The target was a nuclear transport factor 2 family protein, possibly a single domain of it, with the sequence: MSSAPPMTSTPSTSSTAPTTSAAAAKTTAGAIKRMEDLLHALGRGDLKTLCVIAGPAMKKAEAEGVGSCEKAFTGMLSMISAKQKSALRTATVDPAKVATHGGKVEVPASAIRASVTFTEAELGDTVLEYQGDNWYVVD

The starting design was a 92-residue minibinder with the sequence: QNLETYRVDAKIDGKDHRFRIVYDADTKKAKLLSADKPIPKDLVVLFAFERKGDQIPVVIDANGDVVAIPRDKPSAAEAMLFGPGGPKVTKQ

This is the structural model for those sequences.
């Protein structure tokens, strides 16, 4: 009954790497999980994971003069508090506040559920796009 | 001429930093006027300020070089980088 064969991101799942998760699903729920993975990585200071998930967006930012992905996230992480990092490690996304448009998923700051409130100026609107095998932050 | 001076108060690795920048609205370029402490190596200071409805992201590196990226709407990466814990920016 697979209701949507395109919802599976990997055509050959029986022999694939175990790193493919619910975030690999080409669905809004998969994008939400990917966004939660990003927030949790941000709270952990996990530069490798951050730069994988936000790779496309950070390439654009680097071209504009922000610096390398690792350097930029190191700078951002050096300016947030331990309380903010802790809040990010357990943050979730309210699916009712997420918008899907033309193959992209937009997660506004108001959709972030965390032990501290993050304003739009603090997190902005995150846009994810499915690219090949997973959802990535673009722009 | 259209020069505006901004004070930037940031907390970096728990330590208070104060920068002053000048922004030239005609050329859309910024310069670092002063910093009370050196910026730690291997990172950049990221902040944004609003000017006449535009969001102006700014990056200061450890060498003191400043890049301003004026635009109507920040990209997703810019919003993520400039949001949490962002410096306090005060026009002088």

The site was largely helical and rich in nonpolar side chains. The binder's first helix laid A77, M80 and L81 against target residues L38, A57, M58, A72 and F73, while binder residues I12, L43, L46, P84 and P87 lay along the target stretch from A72 to M79. Nearby, the binder's R71 formed a salt bridge with the target's E64. All structures and binding effects described here, however plausible, were computed and not measured. Each variant was compared with the baseline, the best design up to that point.

The swap A76L would probably compromise binding severely. In the starting design, A76 of the binder's first helix only grazed target residues D125, T126, V127 and D139, and with leucine the complex could not be modelled with confidence. The light contact may have concealed a tight space, with room for a methyl group but little more.

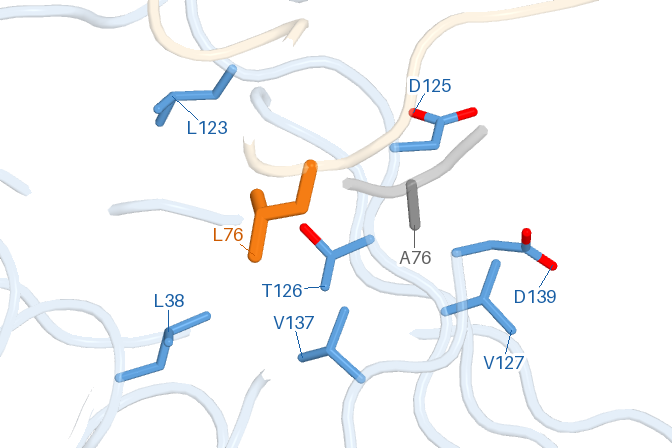
The A76L swap near target residues D125, T126, V127 and D139, with the old side chain in gray, the new one in orange and the target's residues in blue. These views use one predicted model apiece and draw its polar contacts as dashes; the text counts only contacts that most of the models share.

The binder with M80P was predicted to be far weaker than the baseline. M80, in the same helix, had rested against the target's L38 and F73, whereas the variant found no reliable placement. Proline lacks both methionine's reach and the backbone amide hydrogen that a helix uses, so the swap may have cost packing and helical shape together.

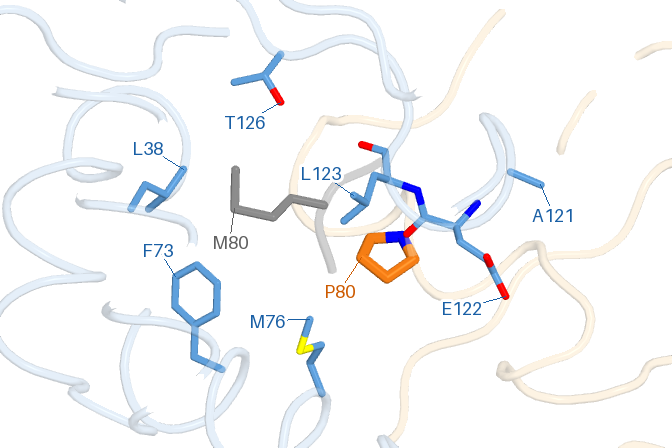
M80P, laid onto the earlier design's pose, near target residues L38, F73 and L123.

Next to the baseline, the V59L variant was expected to bind much worse. V59, on the binder's fifth strand, touched the target's V66, and leucine left the binding arrangement uncertain. Valine branches close to the backbone and suits strands well, so the longer leucine may have disturbed the sheet or crowded the contact, although that contact alone hardly explained so large a loss.

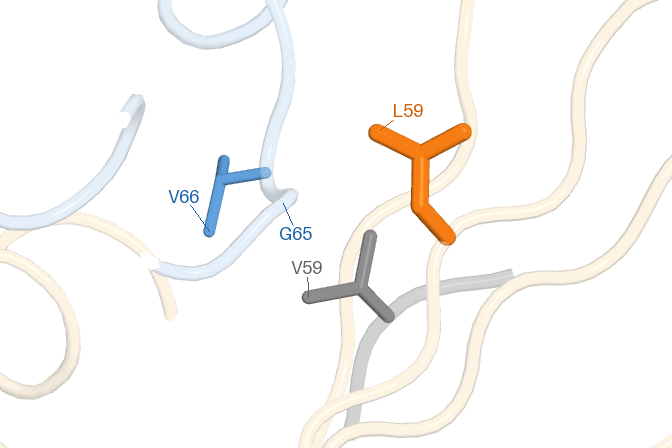
V59L beside target residues G65 and V66.

F82H was predicted to lower affinity sharply. F82, in the binder's first helix, had no consistent contact with the target, and the histidine variant gave no dependable complex. The contacts therefore did not explain the result. One possibility was that the phenyl ring helped seat the helix against the rest of the binder, a role less suited to a polar imidazole.

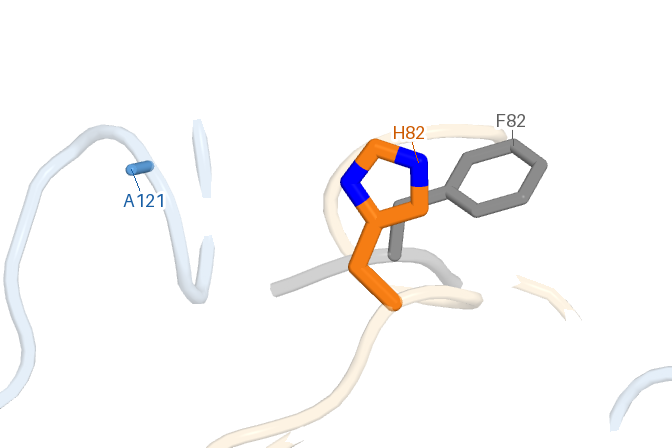
F82H with target residue A121.

For M80Q, the prediction was greatly weakened binding. Methionine's contacts with the target's L38 and F73 gave way to a complex that could not be confidently placed. Glutamine is similar in length and is comfortable in helices, but its amide would find no good hydrogen-bond partner in those side chains. Taken with the proline result, this suggested that the position needed nonpolar character as well as reach.

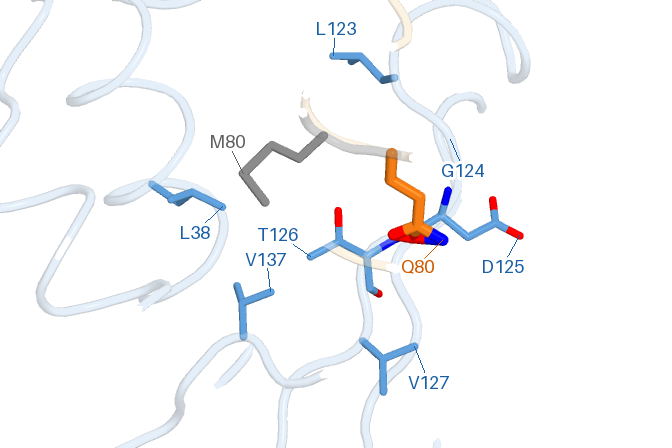
M80Q near target residues L38, L123, T126 and V137.

With I12K, the computed affinity was far lower than the baseline's. I12, on the binder's first strand, had leaned on the target's M79, and no convincing pose emerged with lysine. A charged, flexible side chain was presumably a poor replacement for a compact hydrophobic one against methionine, even at this distance in sequence from the binder's first helix.

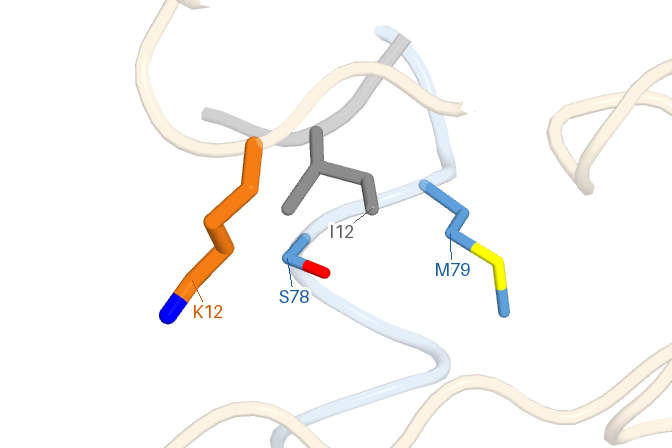
I12K beside target residues S78 and M79.

Making P84Q would probably impair binding, though less drastically. P84, in the loop after the binder's first helix, sat against the target's M76 and E122, while glutamine merely brushed the target's A121. The polar side chain appeared to give up the ring's packing without finding a useful substitute.

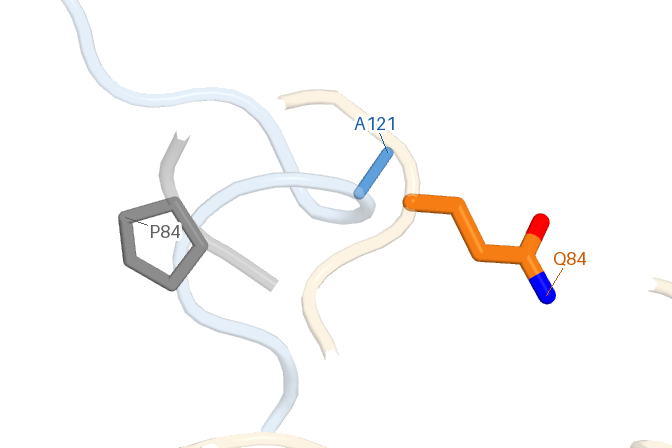
P84Q near target residue A121, with the old binder laid onto the new pose.

The binder with A77V was predicted to be stronger than the baseline. In the first helix, alanine had touched the target's A57, and valine kept that contact while also reaching the target's M58. Elsewhere, binder M80 gained the target's L123, while binder L43 lost the target's G75 and binder V59 lost the target's V66. The added methyl groups probably filled spare nonpolar space, enough to outweigh those losses. A77V was carried forward as the new baseline.

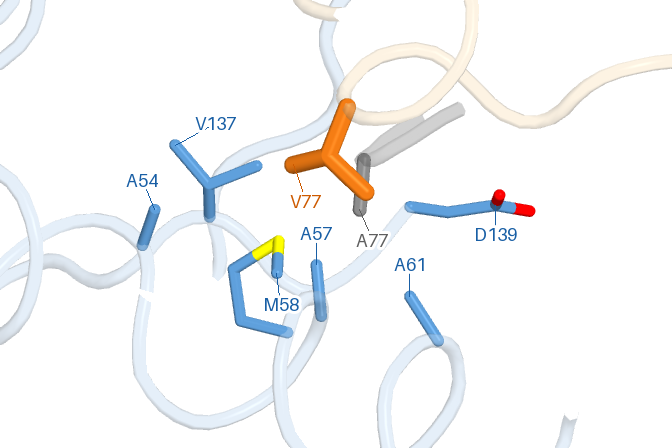
A77V near target residues A54, A57, M58 and A61.

Against this baseline, the L81Y variant was expected to bind far worse. L81, in the binder's first helix, nestled among the target's M58, A72 and F73, and tyrosine yielded no trustworthy complex. A rigid ring tipped with a hydroxyl was likely too bulky, and perhaps too polar, for this hydrophobic patch.

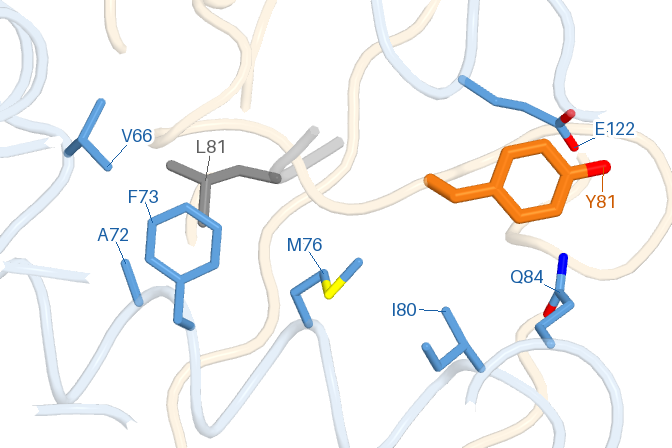
L81Y, laid onto the earlier design's pose, near target residues V66, A72, F73 and M76.

A76L, now tried alongside V77, was again predicted to lower affinity severely. In this baseline the binder's A76 rested on the target's T126, and leucine once more left the pose unresolved. The same result in both backgrounds supported the inference that this part of the helix lay too close to the target for a large side chain.

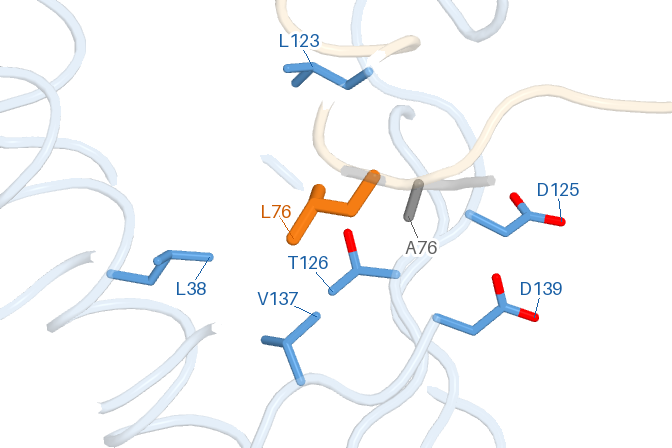
A76L in the V77 background, near target residues D125, T126 and D139.

The prediction for P84A was weakened binding. The binder's loop lost proline's packing against the target's M76 and E122, and alanine instead made a backbone-to-backbone hydrogen bond with E122. That bond evidently did not compensate. As with glutamine, the loss of nonpolar contact seemed a likely cause.

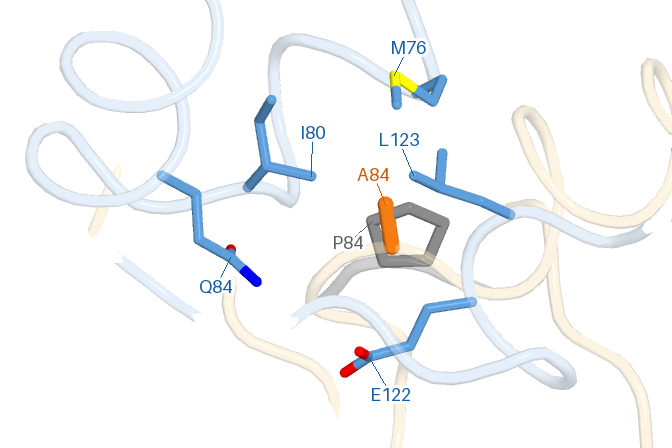
P84A near target residues M76, I80, E122 and L123.

With D13P, the computed affinity was similar to the baseline's. D13, in a binder loop, had shared a backbone hydrogen bond with the target's S78, which proline only skimmed. Binder V59, S75 and A76 gained contacts with target V66, D139 and G124, respectively, while binder L46 lost the target's G75. The hydrogen bond was thus either dispensable or offset by these shifts. The swap was not retained.

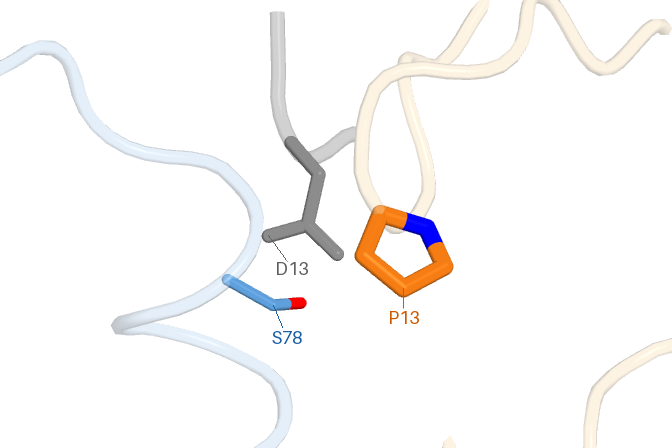
D13P beside target residue S78.

Introducing S75R would probably compromise binding severely. S75, in the loop just before the binder's first helix, made only glancing contact with the target's D139. Although arginine can in principle pair with aspartate, the variant had no well-defined pose. Its bulk may not have fitted where the helix approached the target, and a nearby opposite charge was no guarantee of a salt bridge.

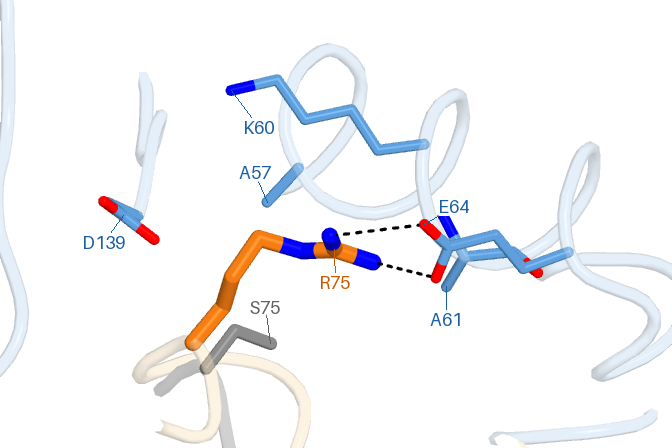
S75R near target residues K60, E64 and D139.

The binder with L81F was predicted to be much weaker than the baseline. Phenylalanine kept leucine's contacts with the target's M58 and F73 but exchanged A72 for M76. Binder V59 gained the target's V66 and binder P84 gained the target's I80 and F118, whereas binder L46 lost the target's G75 and M76, and binder M80 lost the target's L123. The ring seemed to be accommodated only by shifting the surrounding interface. Since it had no hydroxyl, size and shape offered the simpler explanation for both aromatic results.

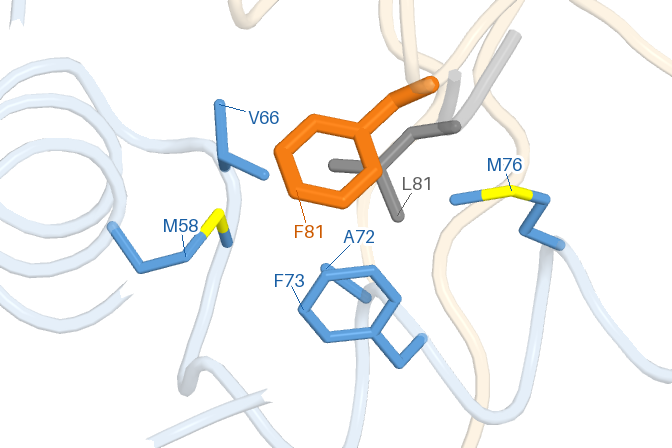
L81F among target residues M58, A72, F73 and M76.

Next to the baseline, the P84M variant was expected to bind better. Where proline had touched the target's M76 and E122, methionine gave up M76, kept E122 and extended to the target's I80, F118 and L123. A long, flexible, nonpolar side chain could apparently exploit a hydrophobic patch that alanine was too short to reach and glutamine too polar to suit. P84M joined A77V in the baseline.

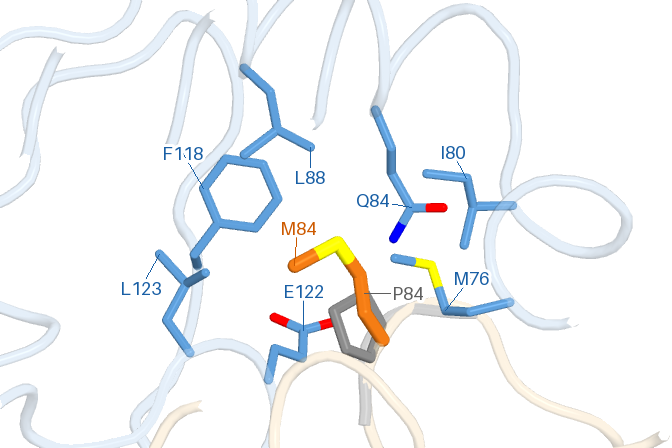
P84M near target residues I80, F118, E122 and L123.

L81V was predicted to lower affinity. Valine retained the target's F73 but lost leucine's contacts with M58 and A72. New contacts of binder L43, S75 and M80 with target S78, D139 and L38, respectively, did not make up the difference. Valine probably underfilled the space that the aromatic rings had overfilled, a milder penalty that still left leucine the best fit tested.

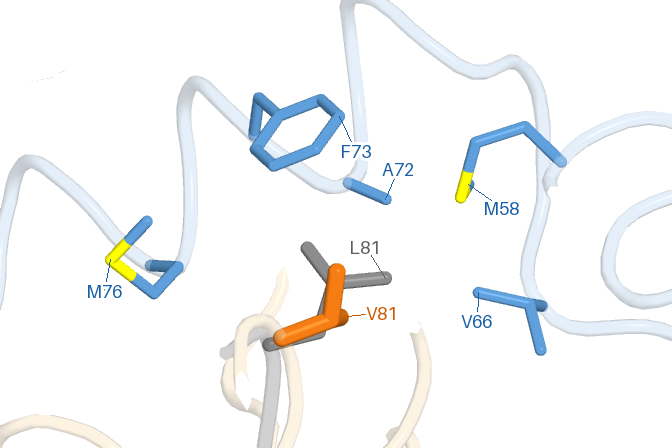
L81V among target residues M58, A72 and F73.

For V67D, the prediction was essentially unchanged binding. V67, on the binder's sixth strand, lay only lightly against the target's E64 and G65. Aspartate made no lasting contact, and binder I69 also lost its packing against the target's E64. This edge of the interface appeared to contribute little and to tolerate a charge. The baseline kept valine.

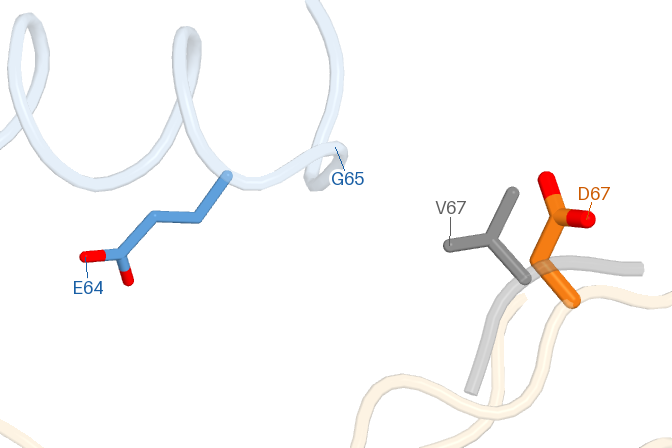
V67D beside target residues E64 and G65.

With L46P, the computed affinity was higher than the baseline's. On the binder's fourth strand, leucine had covered the target's A72, G75 and M76, and proline kept G75 and M76 while trading A72 for M79. Binder L43, V45 and V59 gained contacts with target G75, M79 and V66, respectively, although binder M84 lost the target's I80. Proline often disrupts strands, but here its compact ring may have let this segment settle closer to the target helix. The swap was carried forward.

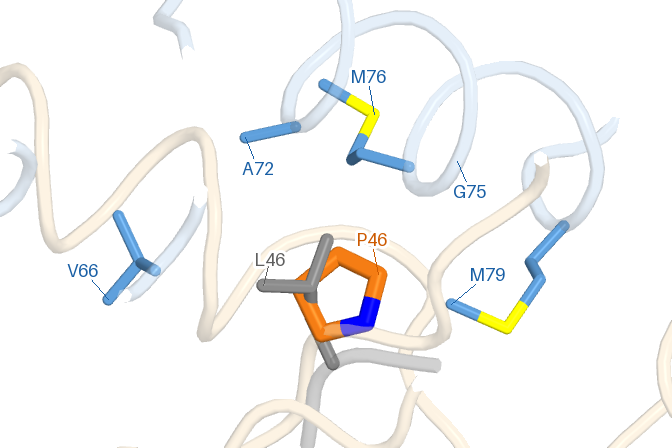
L46P near target residues A72, G75, M76 and M79.

The best design overall combined A77V, P84M and L46P. It had a confidently modelled interface and was predicted to bind far better than the starting design. Its sequence was: QNLETYRVDAKIDGKDHRFRIVYDADTKKAKLLSADKPIPKDLVVPFAFERKGDQIPVVIDANGDVVAIPRDKPSAVEAMLFGMGGPKVTKQ

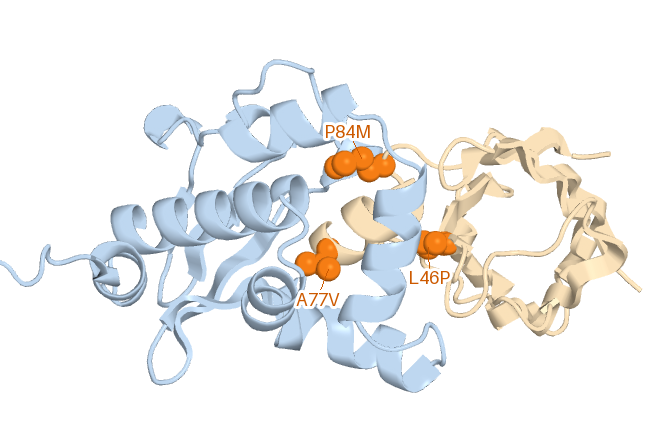
The whole final complex, with the target in pale blue, the binder in pale orange and the side chains that differ from the start as orange spheres.

The predictions favored a binder that met this target with nonpolar side chains of closely matched size, centred on the first helix and the loop after it. They favored valine at binder position 77 against the target's A57 and M58, methionine at 80 against the target's L38, F73 and L123, and leucine at 81 against the target's M58, A72 and F73. At binder position 84, a long hydrophobic side chain reaching the target's F118 and L123 was preferred. Around this core, they favored a compact proline at binder position 46 on the target's G75, M76 and M79, isoleucine at 12 on the target's M79, valine at 59 on the target's V66, and retention of the binder's F82.

The predictions argued against bulky side chains at binder positions 75 and 76, leucine at 59, aromatic rings or the shorter valine at 81, proline at 80 and alanine at 84. Polar or charged replacements at 12, 80, 82 and 84 were also disfavored. Binder positions 13 and 67 each tolerated the swap tried there, and appeared to matter less than a close hydrophobic fit at the centre of the site.